# Side-chain edits at a minibinder's interface with an HxlR-type protein

Target, an HTH hxlR-type domain-containing protein from Sulfolobales: MRVSKSKKPTEICPIVSAIAIIGSEPKLLTIRYLLDGPKRFNELQRLTSLSSKTLSKTLKELENHGIVERKIINSHPIVAVYELTDKGKDLKRVFDELRRWGEKFALTKIAVMNSIRVNQEF

Starting minibinder, 67 residues: SSAKLERLMLNLLAIMLGRIELLYQLRKAKPELSPEKHKAIKDKRHKEFDAAEAEARKAIAEEAAKQ

Backbone model:
Amino acid sequence: MRVSKSKKPTEICPIVSAIAIIGSEPKLLTIRYLLDGPKRFNELQRLTSLSSKTLSKTLKELENHGIVERKIINSHPIVAVYELTDKGKDLKRVFDELRRWGEKFALTKIAVMNSIRVNQEF
Amino acid sequence: SSAKLERLMLNLLAIMLGRIELLYQLRKAKPELSPEKHKAIKDKRHKEFDAAEAEARKAIAEEAAKQ
């Protein structure tokens, strides 16, 4: 009897899915700062230079995807921080590999390497 | 589906991460720069990254239309 070949279902490209989830400047910048540890809303706003409206929307979207969570660390007065979940922390590996790829195969038309030079000019 | 489309999307993400790292490094390394100098550096880099992103998005759209 012939072994039946299974039909492979249509798969969503994992890279397209990742870009849909994290592929905006507000989300990437917010994630980047949260890799340094938990931050209060006002800290993130200052660090990212995002408007209050944009940052609030960004944090909600990241929470909805399970990348960021809001944690109450004090109730008198109420103090809340945002931090990466375990899922969000896994993105560090993704960012590190993409950074290595970009450094090795430098983007031909942009100043990706200039981010290093701007830092060195300090 | 196509390996070329995936590579083009990775290129777009790398461009976006490059912009993000620039903004992060500038804030971290030069917190004392005046708001005017911060804005000038950011505006120049934003123009460069905007052009690169637009080109990358165009390449993705063209490749996707071939599918």

The starting binder met the target mainly through helix 1. Its M9, L10, L13, A14 and L17 covered a hydrophobic surface that included target I15, V16, I19, F95, L98 and W101. Further along, binder residues 19 to 24 faced the target stretch from E25 to D36, where leucines lay among charged side chains. Helix 2 added contacts near target I110.

All structures and changes in affinity described here were computed by a structure prediction model, and are presumably fair guesses, but none was measured. Each candidate was made from the baseline, the best design up to that point, and compared with it. Edited positions always refer to the binder.

## The face opposite target E25 to D36

The first candidate changed Y to Q at position 24, and predicted affinity fell. The tyrosine had rested against target R32 and Y33 and hydrogen-bonded to D36. With glutamine, the binder could not be placed reliably. Glutamine can form hydrogen bonds but has no ring, so the tyrosine's reach and flat surface were probably missed.

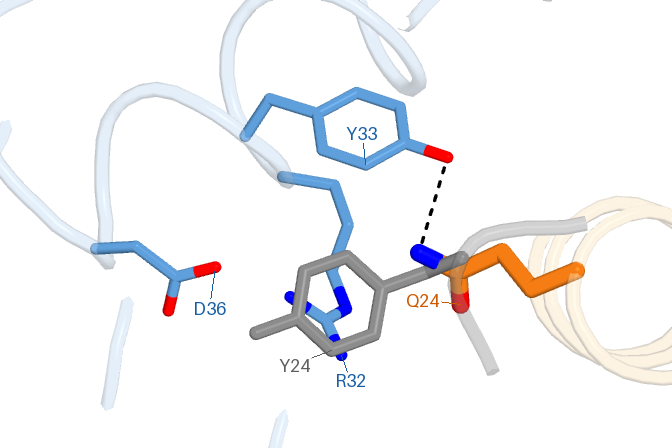
Y to Q at position 24, with the old side chain in gray, the new one in orange, and target R32, Y33 and D36 in blue. The close-ups each come from a single predicted structure, whose polar contacts are dashed; the text counts only contacts that most of the models share.

Changing I to L at position 20 also lowered predicted affinity. Isoleucine had sat among target E25, L28, L29 and R32, whereas the leucine candidate had no dependable binding geometry. The two residues are equal in size and differ in where they branch, which suggested a site sensitive to shape.

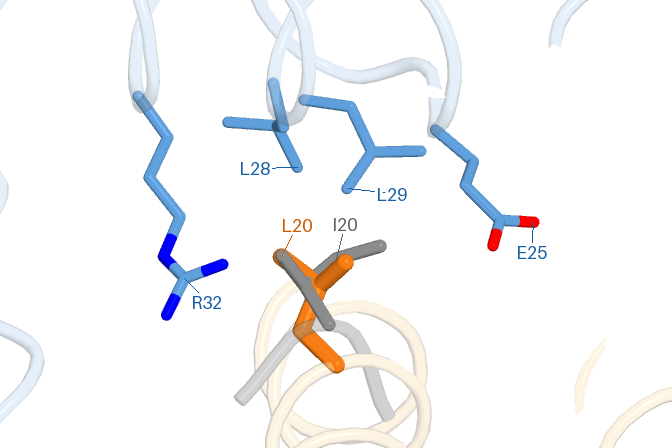
I to L at position 20, among target E25, L28, L29 and R32.

Two edits together, R to Q at position 19 and A to M at position 52, left predicted affinity about level. Binder Q19 lost the arginine's salt bridge to target E25 and only grazed E25 and N114. Binder M52 reached target I110 and M113, where alanine had made no lasting contact, and binder E48 gained a salt bridge to target R117. Gains and losses may have cancelled. Neither edit was kept.

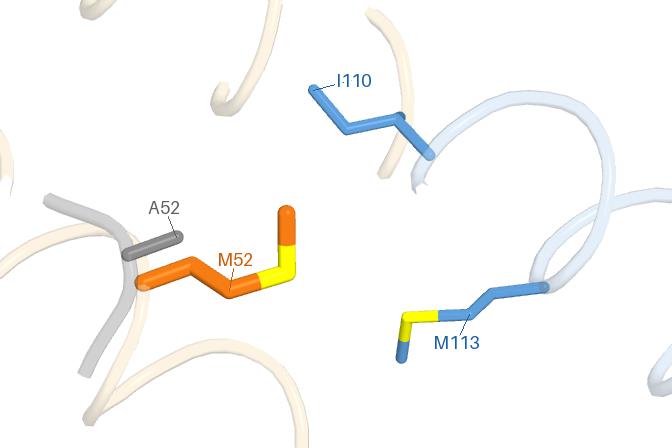
A to M at position 52, with target I110 and M113.

With R to L at position 19 and R to M at position 27, predicted affinity fell. These arginines had supplied a salt bridge to target E25 and a hydrogen bond to target S49, respectively. Hydrophobic replacements are poorly suited to either role, but the modelled complex was too uncertain to interpret, and neither edit could be blamed alone.

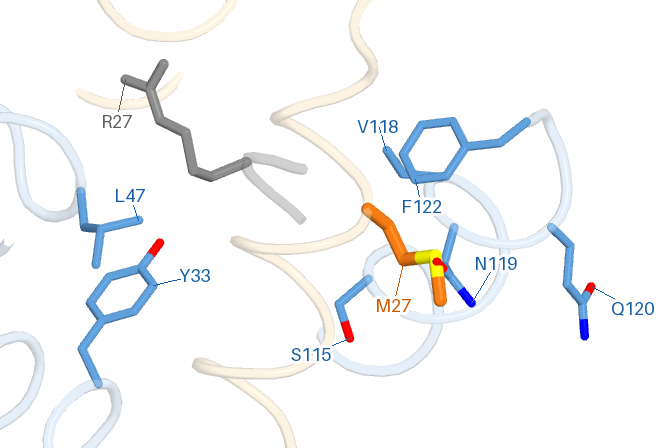
R to M at position 27, laid onto the earlier design's pose, with target Y33, L47, V118 and F122 among the residues drawn.

Next came I to W at position 20, for which predicted affinity dropped. No trustworthy arrangement replaced the isoleucine's packing with target E25, L28, L29 and R32. The indole was probably too bulky for this space, and the starting design remained the baseline.

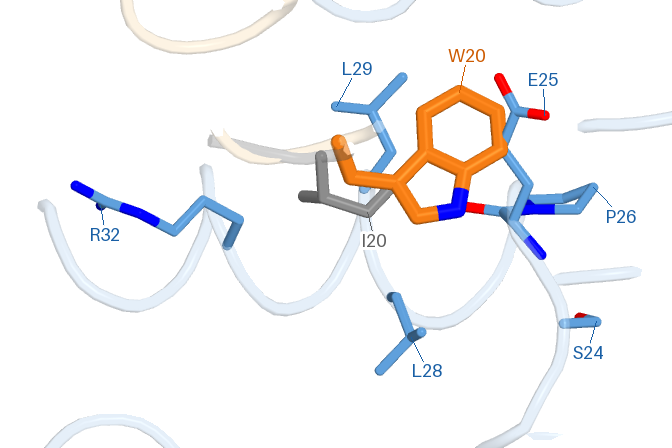
I to W at position 20, laid onto the earlier design's pose, near target E25, L28, L29 and R32.

The edit I to V at position 20 raised predicted affinity and was carried forward. Valine retained target L28, L29 and R32 while giving up E25. The binder shifted, and its L13 gained contact with target L28. Valine branches at the beta carbon, as isoleucine does, but is one carbon smaller. Taken with leucine and tryptophan, it pointed to a tight site suited to a compact, beta-branched residue.

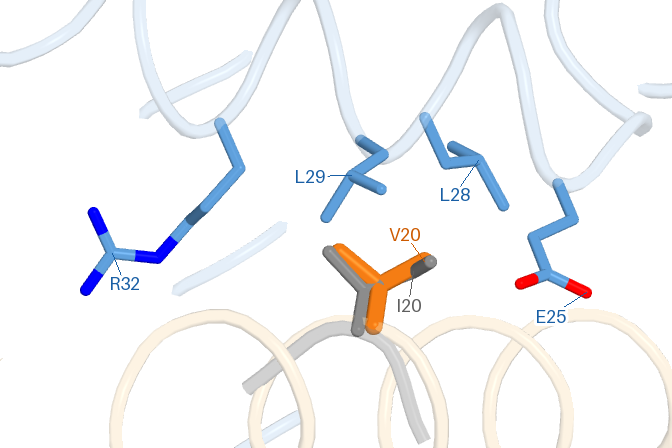
I to V at position 20, beside target E25, L28, L29 and R32.

## The second half of helix 1 and its neighbours

After K to V at position 30, predicted affinity was essentially unchanged. Lysine had leaned on target F122, while valine found no regular partner. The binder moved, and its R27 gained a hydrogen bond to the backbone of target L47, perhaps offsetting the loss. The baseline kept K30.

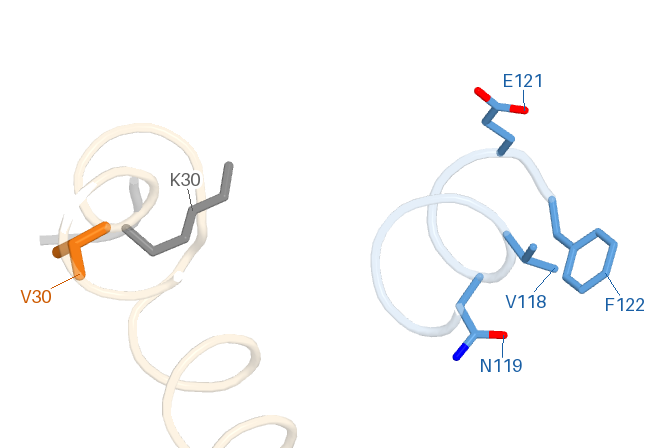
K to V at position 30, with target V118, N119, E121 and F122.

Combining E to Q at position 21 with L to A at position 26 made predicted affinity fall sharply. Binder E21 had formed a salt bridge with target R32, whereas binder L26 had no consistent target contact. The candidate could not be positioned with confidence. Removing the negative charge was a plausible cause, although the leucine's loss could also have contributed.

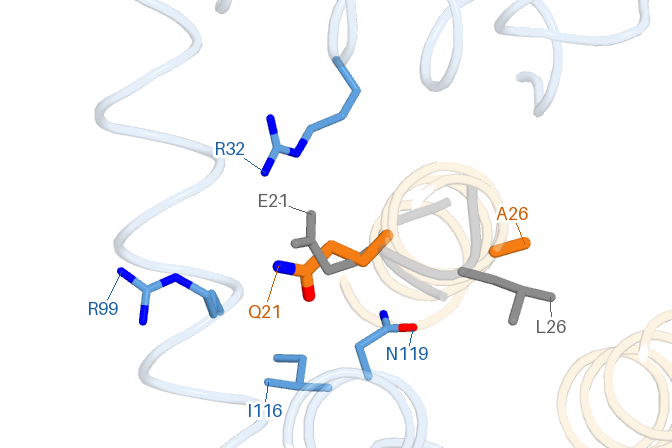
E to Q at position 21 and L to A at position 26, laid onto the earlier design's pose, with target R32, R99, I116 and N119.

For G to M at position 18 together with F to I at position 49, predicted affinity rose, and both edits entered the baseline. In a shifted complex, M18 reached target L107 from a position that had lacked a stable contact. Binder F49 had already lost its initial hold on the target, and I49 established none. Methionine adds hydrophobic surface and favors a helix more than glycine does, but its effect was not isolated.

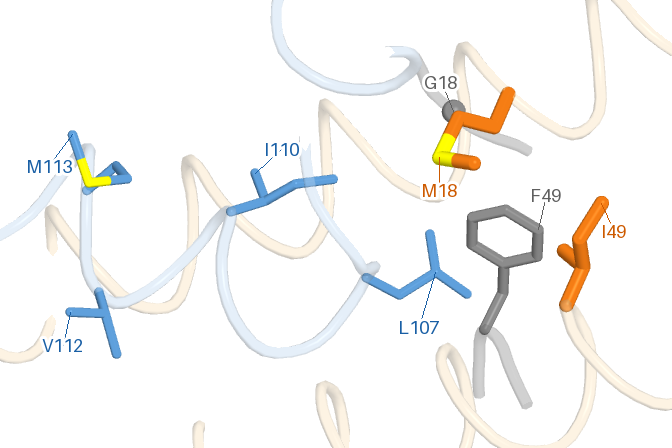
G to M at position 18 and F to I at position 49, with target L107, I110, V112 and M113.

A candidate carrying E to Y at position 21 and Y to F at position 24 showed a large fall in predicted affinity. The edits removed both the carboxylate that paired with target R32 and the hydroxyl suited to bonding with target D36. No reliable complex emerged. Every candidate edited at either position had now lost ground, consistent with a need for these polar groups.

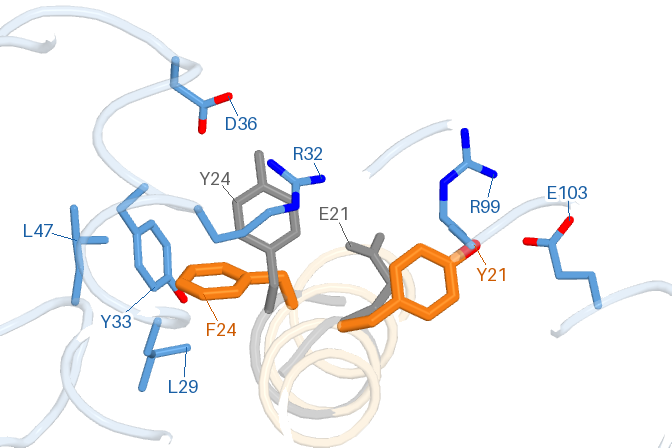
E to Y at position 21 and Y to F at position 24, laid onto the earlier design's pose, near target R32, Y33, D36 and R99.

## The target helix from F95 to A106

Changing A to Y at position 14 brought a rise in predicted affinity and a new baseline. Alanine had only brushed target L98, whereas tyrosine lay across L98, R99, G102 and A106. Because glycine has no side chain, target G102 probably left a hollow that a ring could cover. The binder resettled, losing contacts from its M9 to target V16 and from its L13 to target L28, but the new packing apparently outweighed them.

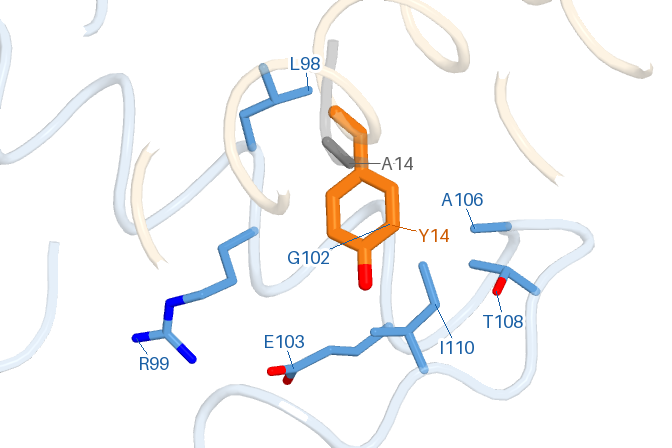
A to Y at position 14, with target residues including L98, R99, G102 and A106.

One helical turn along, L to F at position 17 lowered predicted affinity. Both side chains touched target F95, but phenylalanine exchanged target L98 for R99. Binder M18 lost target R99 and binder E21 lost target M113, although binder L13 gained target I19. The larger, stiffer side chain may have displaced its neighbours. Leucine was retained.

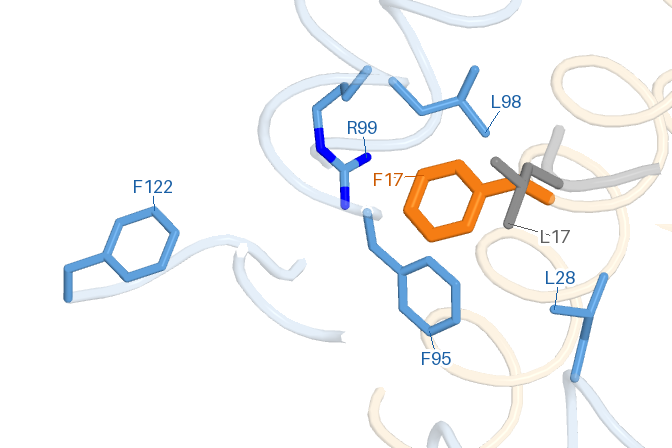
L to F at position 17, with target L28, F95, L98, R99 and F122.

## The flanks of the site and the target's C-terminal segment

When E to R at position 32 was paired with I to F at position 49, predicted affinity rose, and both were kept. Neither residue at binder position 32 engaged the target steadily. The restored F49 settled against target I110, where isoleucine had only skimmed I110 and V112. As the binder shifted, its L13 gained target I19 and its R45 gained target M113, while its Y14, E21 and L26 lost target A106, M113 and I116, respectively. This mixed exchange did not clearly explain the rise.

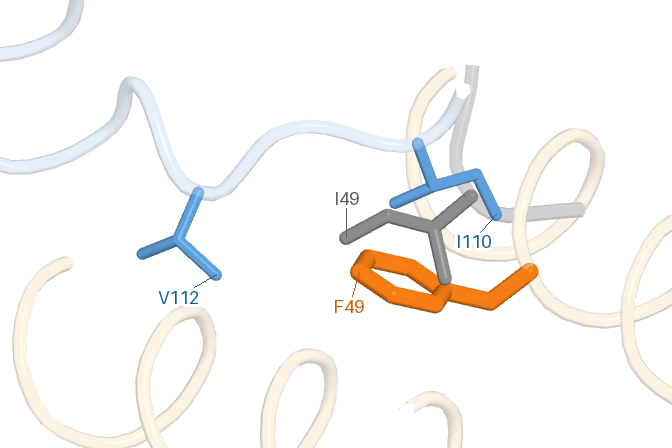
I to F at position 49, beside target I110 and V112.

The pair L to I at position 10 and L to F at position 23 reduced predicted affinity and was set aside. Binder L10 had spanned target I15 and W101, but isoleucine held only the former. Binder F23 lost the leucine's packing with target L29 and scarcely reached Y33. Elsewhere, binder Y14 and L22 gained target A106 and V118, and binder L13 lost target I19. Poorer packing at either edited site could have been responsible.

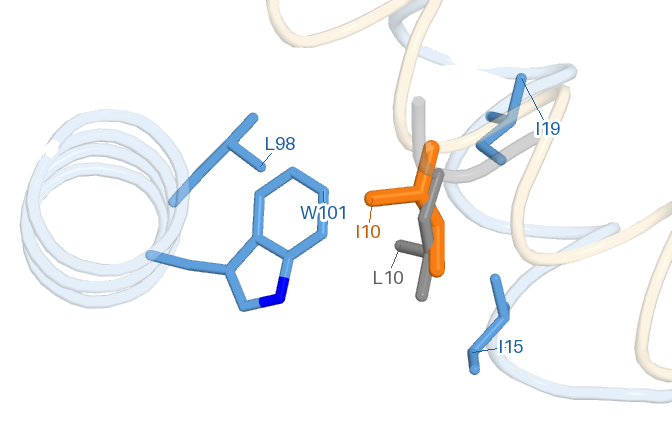
L to I at position 10, with target I15, I19, L98 and W101.

With Y to M at position 14 and L to Q at position 22, predicted affinity fell steeply. The tyrosine had covered target L98, R99 and G102, while the leucine had made only marginal contact with target N114. The candidate's placement was uncertain. A flexible methionine may have been a poor substitute for the ring, though the added polarity at position 22 could not be discounted.

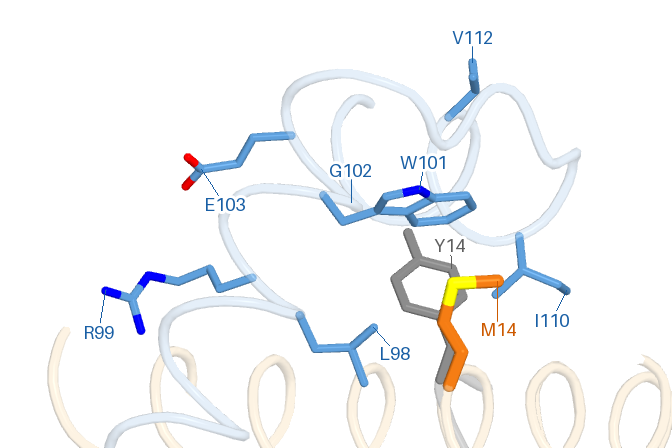
Y to M at position 14, near target L98, R99, W101 and G102.

Exchanging R to K at position 32 made little difference to predicted affinity. The binder's arginine had no persistent partner, and lysine made only glancing contact with target F122. Such indifference was reasonable for an edit that preserved charge at the rim of the site. Arginine stayed in the baseline.

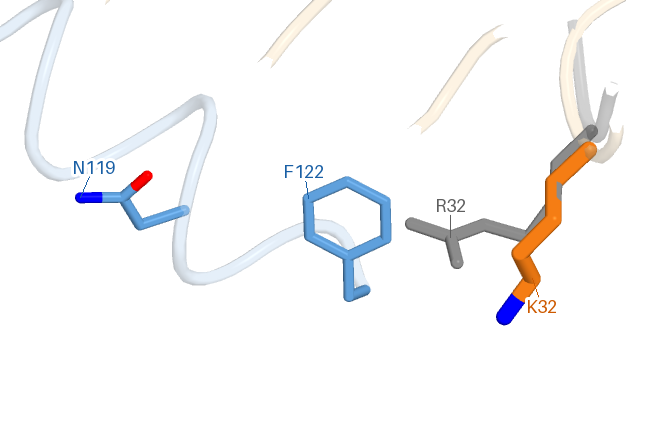
R to K at position 32, with target N119 and F122.

The edits L to F at position 22 and F to Y at position 49 raised predicted affinity and were adopted. Binder F22 lay against target V118, replacing a faint contact with N114, and the ring at position 49 moved from target I110 to M113. Binder R19 and I41 gained packing with target E25 and F122, while binder R27 and R45 lost target Y33 and M113. The two rings may have fitted the target's C-terminal segment better, but their shares could not be separated.

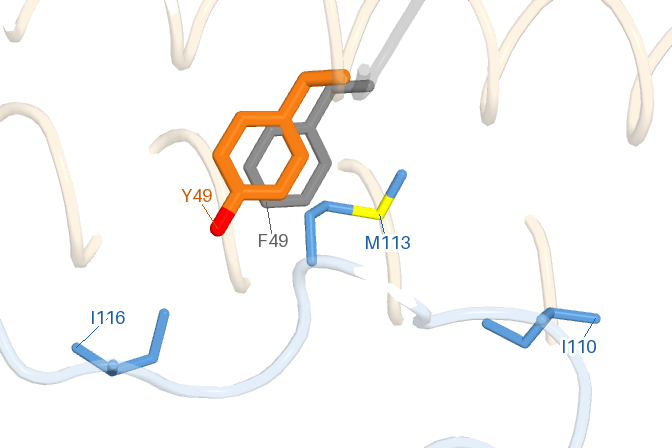
F to Y at position 49, with target I110, M113 and I116.

A charge reversal, E to K at position 48, left predicted affinity much as it was and was not kept. Glutamate had rested on target M113, which lysine hardly reached. Binder R19 lost its packing with target E25, but binder E53 also ceased to sit close to that like-charged residue. Reduced repulsion may have balanced the lost packing.

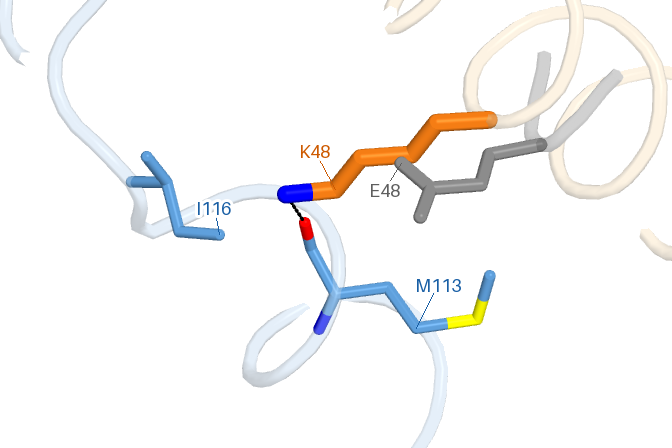
E to K at position 48, beside target M113 and I116.

## The interface as a whole

The best design overall: SSAKLERLMLNLLYIMLMRVEFLYQLRKAKPRLSPEKHKAIKDKRHKEYDAAEAEARKAIAEEAAKQ

Its predicted affinity was far above that of the start, and its interface was modelled with confidence. It differed from the starting binder at Y14, M18, V20, F22, R32 and Y49.

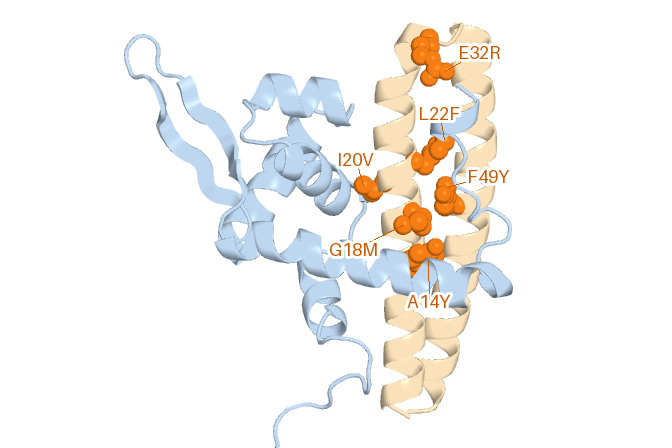
The whole final complex, with the target in pale blue, the binder in pale orange, and side chains that differ from the start as orange spheres.

The predictions favored a binder helix whose hydrophobic side chains were sized to their sites. The clearest evidence came from single edits: a compact valine at position 20 against target L28, L29 and R32, a tyrosine at position 14 over target G102, and leucine in preference to phenylalanine at position 17 beside target F95. Binder M9, L10, L13 and M16 extended this surface.

Next to that core, the predictions favored tyrosine at position 24, with its ring against target R32 and Y33 and a hydrogen bond to D36. Paired edits gave less direct support for an acidic residue at position 21 opposite target R32, and for binder R27, which finally hydrogen-bonded to target S49 and the backbone of R46 and L47. The same caution applied to binder M18, F22 and Y49, which ended against target R99, V118 and M113, respectively.

The edits tried at binder positions 30 and 48, and lysine for arginine at 32, hardly mattered. The predictions disfavored leucine or tryptophan at position 20, added bulk at 17, and every candidate that gave up the binder's Y14, E21 or Y24.